Designing a nanobody against an actinomycete DUF7660 domain-containing protein

The target, a DUF7660 domain-containing protein from Actinomycetes (possibly a single domain of it): MIWHDDALNQVQNREDLARFLIDLAEQIRDGRLAIENAATVDFVDSAGRWARSMDGFFSNVIGEPVPETPDWAMVAAIFRAALVYE

The starting binder, a 122-residue nanobody: QWQLVESGGGLVQAGGSLRLSCTASGFTVSNYIMGWYRQTAGNEREWVAFITFFGLTIYADSVKGRFTISRDNAKNTVYLQMNSLKPEDTAVYYCATFEDRDGTFDNLIIYWGQGTPVTVSS

Predicted starting complex, target first:
């Protein structure tokens, strides 16, 4: 399965996910990362809508079925997308 | 109108490097999924790399570790850095993007560039 990218290869376990999210928060705090979904409710809503839209993304853009068993990199990707997915 | 113009293709020795460029007009590359595909004679186009609107990159197994997709938003341009080239990388390379009206990817329109040929000699 080739849905992982090199930017997410670093997220392979629970500790990697923790580091990824904490670093992401620092980037937002420091103004180094522009986001669209700043309110908590908008972020949570976007995460849910992206998780649903991943089916279309995998099937229609990549041409591979969406994995039904997420790994830690997939969880990280949902958080990252939720910052900007509208 | 949405347009994509590739450049940077050419002839290179095996083990060498090339950087392909794709300049977009009519839309902002950072708002869309951008991708590189390649096609050999008699075969369908195959995807090579994507960069998502949130900045994550995805590579085909055959190029992972050798190719890097990136973008320069100020120039509205996407790049494919191709290192450690092999003769089997010989193809016409196409830039692509996806128009997705509702963000669900259910109704995509695919826009293609004209293609830029790459030949890797042994």
């Amino acid at each position: 399965m080739i849905w992982h990218d090199d930017a997410l290869n670093q997220v392979q376990n629970r500790e990697d996910l923790a580091r990824f999210l904490i670093d992401l928060a620092e980037q937002i705090r420091d103004g180094r990362l522009a986001i669209e979904n700043a309110a908590t409710v908008d972020f949570v809503d976007s995460a849910g809508r992206w998780a649903r839209s991943m089916d279309g993304f995998f099937s229609n853009v990549i041409g591979e079925p969406v994995p039904e068993t997420p790994d830690w990199a997939m969880v990280a990707a949902i958080f990252r997308a939720a910052l900007v997915y509208e | 109108q949405w347009q994509l113009v590739e450049s940077g293709g050419g002839l290179v020795q095996a083990g060498g490097s090339l950087r392909l460029s794709c300049t977009a007009s009519g839309f902002t590359v950072s708002n869309y999924i951008m991708g590189w595909y390649r096609q050999t004679a008699g075969n369908e186009r195959e995807w090579v790399a994507f960069i998502t609107f949130f900045g994550l990159t995805i590579y085909a197994d055959s190029v992972k570790g050798r190719f890097t997709i990136s973008r320069d938003n100020a120039k509205n341009t996407v790049y494919l850095q191709m290192n450690s080239l092999k003769p089997e990388d010989t193809a016409v390379y196409y830039c692509a993007t996806f128009e997705d009206r509702d963000g669900t990817f259910d109704n995509l329109i695919i826009y293609w560039g004209q293609g830029t040929p790459v030949t890797v000699s042994s």

The site was mostly helical. Binder CDR2 faced target Leu8, Trp50, Phe57 and the region from Arg80 to Tyr85, while CDR3 lay against target Trp50, Phe57, Asn60 and Val61. Numbering runs sequentially along each chain, without an antibody scheme.

All structures and effects here are model predictions, untested by experiment. Each trial made substitutions in the reference, the best binder up to that point.

1. If p.Leu56Trp was made in CDR2, binding was predicted to be better. Leucine had touched only target Leu8, whereas the broad indole also reached target Phe58 and Ala77 and hydrogen-bonded to Asn9. Binder Phe54 gained target Ala77, and binder Thr57 bonded to target Asn9. Fuller coverage of this hydrophobic patch probably helped, and the variant became the reference.

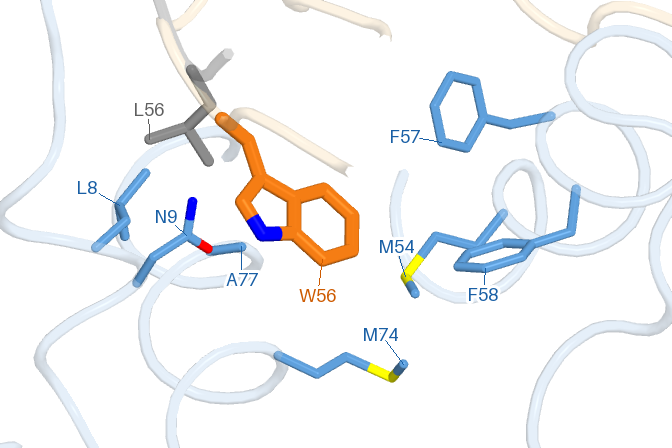
Binder p.Leu56Trp, with the old side chain gray, the new one orange, and target residues including Leu8, Asn9, Phe58 and Ala77 blue. Dashes in these pictures mark polar contacts in a single prediction; only those that persist from model to model count as bonds in the text.

2. Status of p.Thr52Leu in CDR2: predicted affinity stayed about level with the reference. Leucine kept threonine's contact with target Phe57 and added Trp50, but binder Ile33 and Ile58 lost target Val61 and Ile62, respectively. Gain and loss may have cancelled, and the reference stood.

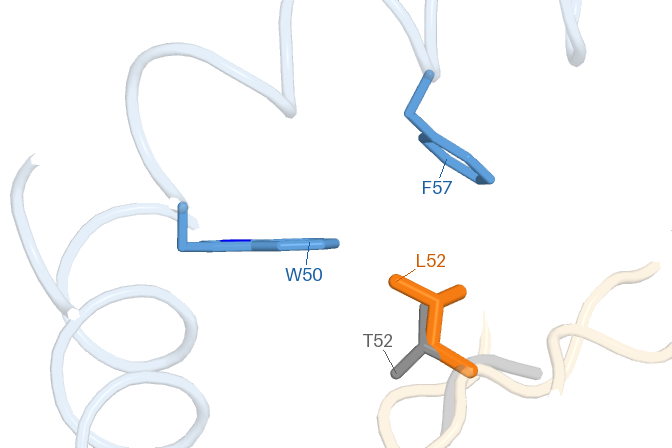
Binder p.Thr52Leu beside target Trp50 and Phe57.

3. The sequence containing p.Phe54Met in CDR2 was predicted to bind far more loosely. Methionine kept target Trp50, Arg80 and Ala81 but missed Ala77, and binder Trp56 lost its bond to target Asn9. In these surroundings, the flexible chain apparently filled the ring's space poorly.

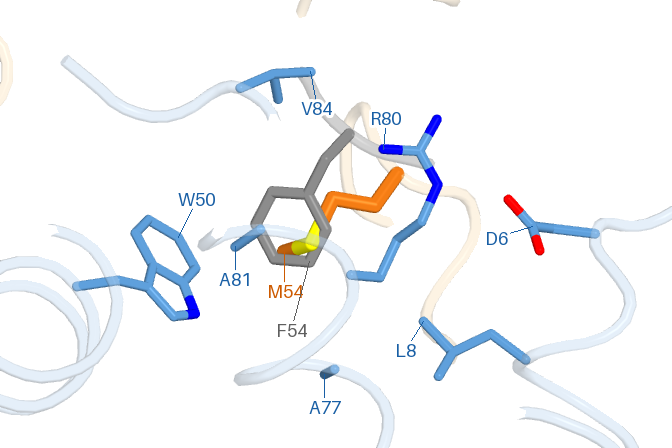
Binder p.Phe54Met among target Trp50, Ala77, Arg80 and Ala81.

4. If p.Phe54Leu and p.Phe105Met were made together, binding was expected to be far poorer. In the reference, Phe105 of CDR3 had rested against target Trp50, Ser53, Gly56, Phe57 and Val61. With both rings gone, the binder could not be placed reliably, so no new contacts could be read and neither substitution could be blamed alone.

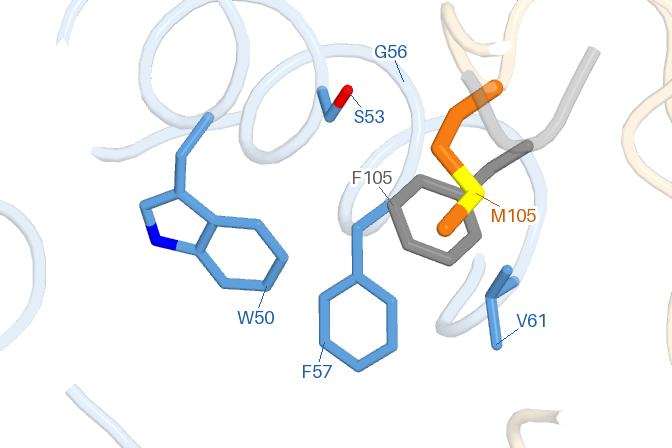
Binder p.Phe105Met with target Trp50, Gly56, Phe57 and Val61.

5. Status of p.Phe54Leu, p.Phe105Val and p.Leu108Tyr combined: predicted affinity fell far below the reference. The same rings gave way to smaller aliphatic groups, while a bulkier tyrosine replaced the CDR3 leucine beside target Asn60 and Val61. Lost aromatic packing was a plausible cause, but the modelled complex was too uncertain to show it.

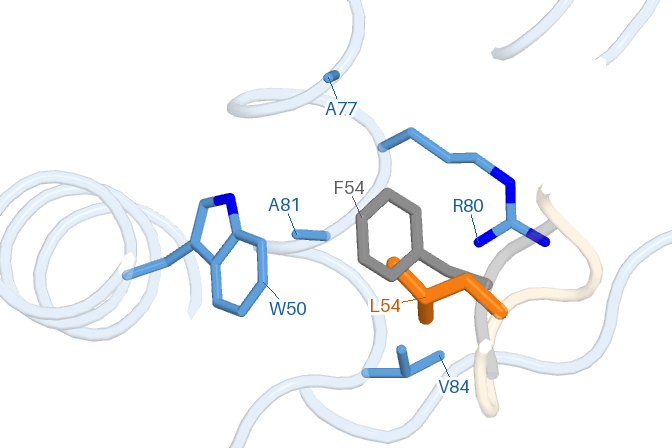
Binder p.Phe54Leu with target Trp50, Ala77, Arg80 and Ala81.

6. The sequence containing p.Asp106Gly in CDR3 was predicted to bind about as tightly as the reference. Aspartate and glycine each only grazed target Asn60, suggesting that the carboxylate contributed little. The substitution was not kept.

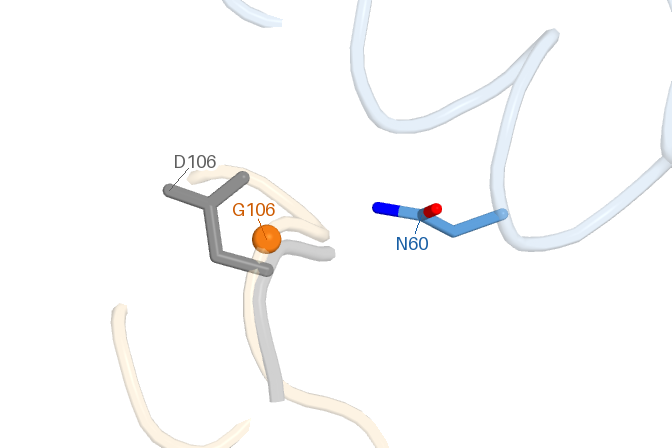
Binder p.Asp106Gly near target Asn60.

7. If p.Thr57Tyr was made in CDR2, binding was predicted to be poorer. Threonine had hydrogen-bonded to target Asn9 through both backbone and hydroxyl. Tyrosine instead leaned on target Asp5 and made a main-chain bond with target His4, while binder Trp56 also lost its bond to Asn9. The small hydroxyl residue seemed better suited to this polar spot.

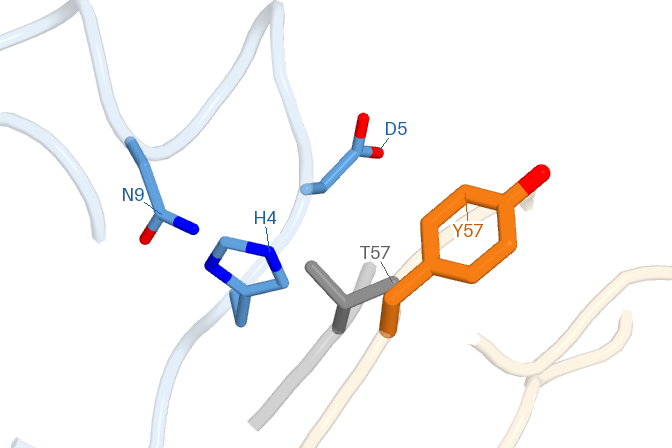
Binder p.Thr57Tyr beside target His4, Asp5 and Asn9.

8. Status of p.Asn31Lys with p.Asp106Gln: predicted affinity improved over the reference, and both were carried forward. Position 31 in CDR1 made no lasting target contact before or after. Binder Gln106 brushed target Asp55 and Gly56 as well as Asn60. Removing negative charge near that aspartate may have helped, but such faint contacts did not explain the gain or assign it to either substitution.

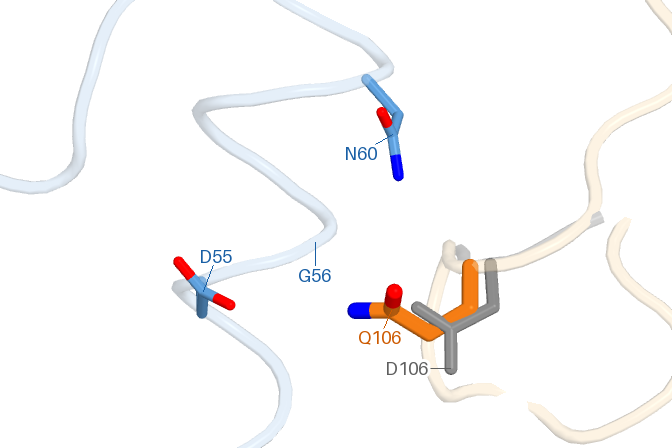
Binder p.Asp106Gln near target Asp55, Gly56 and Asn60.

9. The sequence containing p.Phe54Met, now on the updated reference, was predicted to bind far more loosely. Methionine gained a backbone bond to target Arg80 but lost the ring's contacts with target Leu8 and Ala77. The binder moved, and its Trp56 and Thr57 lost their bonds to target Asn9, suggesting that the disturbance spread along CDR2.

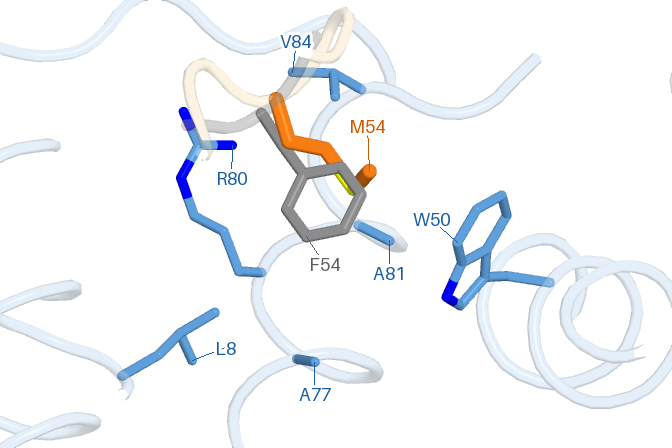
Binder p.Phe54Met among target Leu8, Trp50, Ala77 and Arg80.

10. If p.Phe54Ile was made, binding was expected to be far poorer. Isoleucine held target Arg80 and Ala81 but gave up Leu8, Trp50 and Ala77, probably because its short, branched chain could not span them. Binder Trp56 lost its bond to target Asn9, and framework contacts with target Trp3 and His4 disappeared.

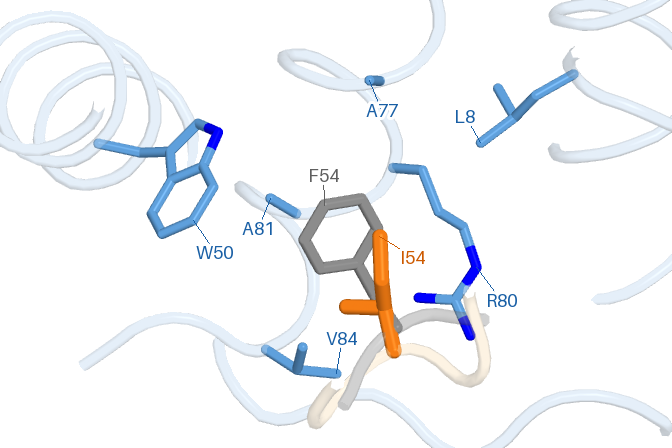
Binder p.Phe54Ile among target Leu8, Trp50, Ala77, Arg80 and Ala81.

11. Status of p.Trp56Leu with p.Ile109Leu: predicted affinity diminished versus the reference. Binder Leu56 retained only target Leu8, losing Phe58, Ala77 and Asn9, and binder Thr57 switched its bonding from Asn9 to the backbone of target His4. Neither residue at CDR3 position 109 engaged the target steadily, making the missing indole the likelier cause.

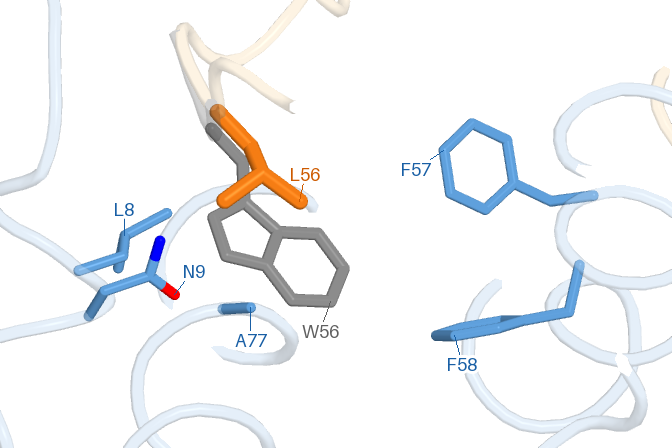
Binder p.Trp56Leu beside target Leu8, Asn9, Phe58 and Ala77.

12. The sequence containing p.Ile33Val, p.Thr52Leu and p.Phe54Met was predicted to bind more tightly and became the reference. In CDR1, Val33 kept target Phe57 but released Val61. Binder Leu52 added target Trp50, and binder Met54, though lacking the ring's contact with target Leu8, this time held Ala77. Binder Trp56 gained target Met74 while losing its Asn9 bond, and framework Trp47 bonded to the backbone of target Ile62. Since methionine alone had fared badly and Leu52 alone had been neutral, the side chains probably fitted cooperatively.

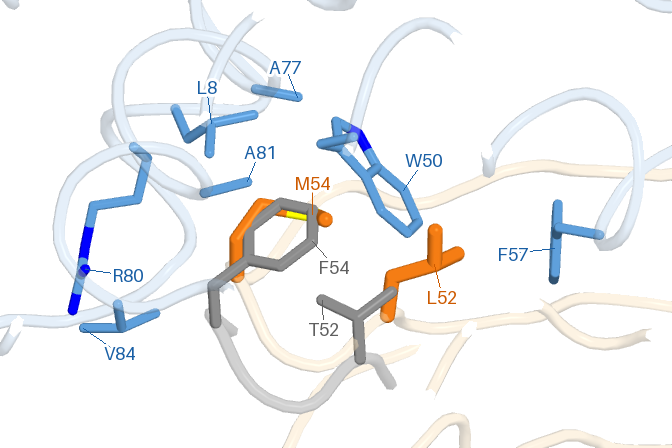
Binder p.Phe54Met and p.Thr52Leu with target Trp50, Phe57, Ala77 and Arg80.

13. If p.Val33Ile, p.Phe50Met and p.Phe105Leu were made, binding was predicted to be far poorer. Binder Ile33 regained target Val61, and binder Leu105 kept the ring's partners and added target Ser53, but Met50 in CDR2 lost target Phe57. The binder resettled, taking its Met54 off target Ala77 and its Trp56 off target Phe58 and Met74. The replaced rings may have helped seat CDR2, although no substitution was isolated.

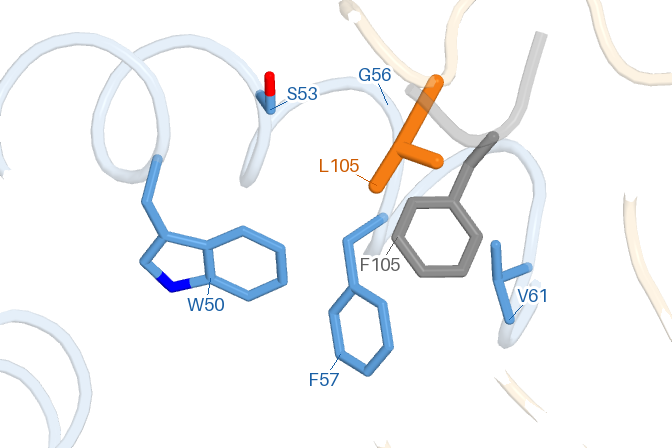
Binder p.Phe105Leu against target Trp50, Ser53, Gly56 and Phe57.

14. Status of p.Trp56Leu alone: predicted affinity dropped below the reference. Tryptophan had spanned target Leu8, Met54, Phe58, Met74 and Ala77, whereas leucine reached only Leu8, and the binder changed position. This reference already lacked the bond from the indole to target Asn9, so tryptophan's advantage probably lay mainly in its large hydrophobic surface.

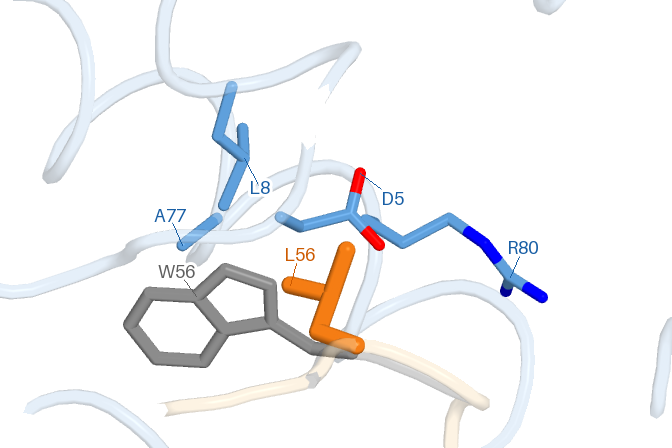
Binder p.Trp56Leu near target Asp5, Leu8, Ala77 and Arg80, with the old binder laid onto the new pose.

15. The sequence containing p.Ile51Gln and p.Gly55His in CDR2 was predicted to bind far more loosely. Isoleucine had touched target Asp5, and the glycine backbone had bonded to target Asn9. Neither replacement kept a stable contact, and as the binder moved, its Leu52 left target Trp50 and its Phe53 left target Ala81. The loop may have depended on glycine's backbone freedom, isoleucine's packing, or both.

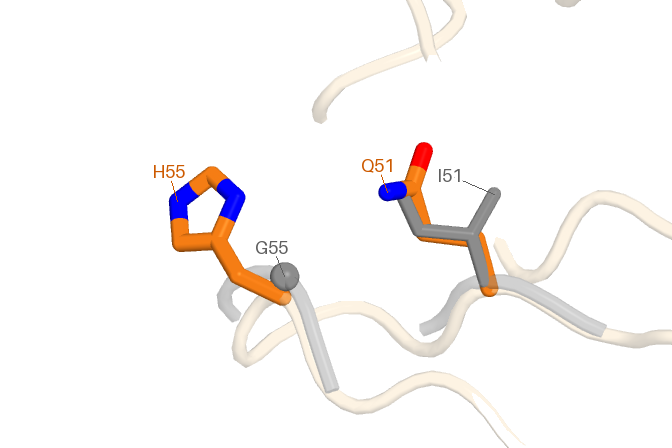
Binder p.Gly55His and p.Ile51Gln, with the old binder laid onto the new pose and no target residue close enough to draw.

16. If p.Gly55Ser and p.Phe105Glu were made, binding was expected to be far poorer. Binder Gly55 had bonded to target Asn9, and binder Phe105 had covered target Trp50, Gly56 and Phe57. A carboxylate would be costly to bury there, and serine might have strained CDR2, but no dependable complex emerged to support either explanation.

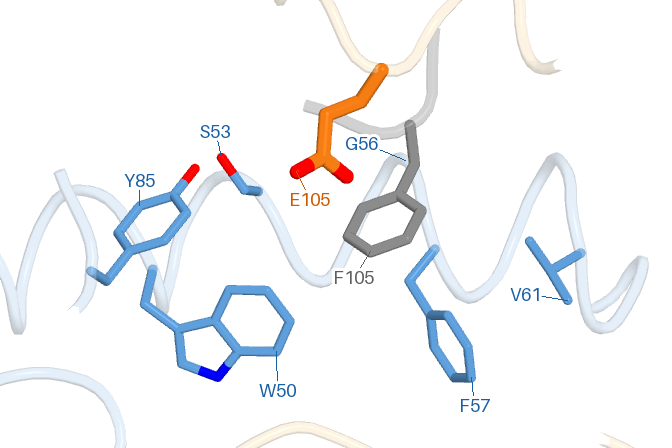
Binder p.Phe105Glu near target Trp50, Gly56 and Phe57, with the variant laid onto the earlier design's pose.

The best design came from trial 12. It carried p.Asn31Lys, p.Ile33Val, p.Thr52Leu, p.Phe54Met, p.Leu56Trp and p.Asp106Gln, had a confidently modelled interface, and was predicted to bind far better than the start.

Its sequence: QWQLVESGGGLVQAGGSLRLSCTASGFTVSKYVMGWYRQTAGNEREWVAFILFMGWTIYADSVKGRFTISRDNAKNTVYLQMNSLKPEDTAVYYCATFEDRDGTFQNLIIYWGQGTPVTVSS

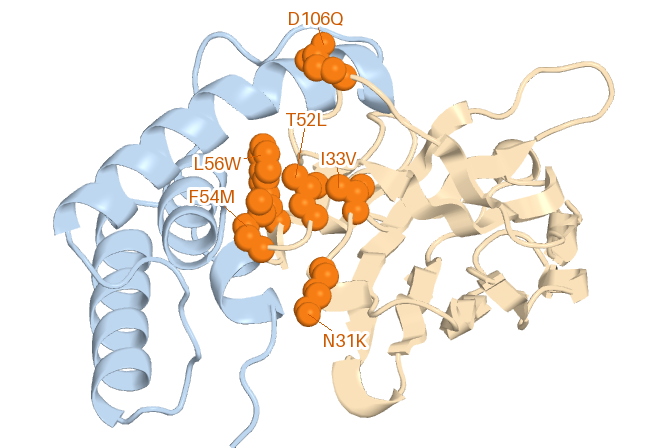
The whole final complex, with the target pale blue, the binder pale orange, and side chains that differ from the start as orange spheres.

Against this target, the predictions favored broad hydrophobic coverage, led by binder Trp56 on the patch around target Leu8, Phe58 and Ala77. They also favored designs keeping aromatic binder Phe50 and Phe105 against target Phe57, though these were changed only alongside other residues. Binder position 54 needed a hydrophobic side chain, apparently one reaching from target Trp50 to Ala77: phenylalanine, or methionine when accompanied by binder Val33 and Leu52. At the polar edge, the predictions favored small binder residues, Gly55 and Thr57, bonding to target Asn9, while binder position 106 tolerated change. They argued against shrinking binder Trp56, replacing Phe54 on its own, crowding positions 55 and 57, and combinations that removed the ring at 105.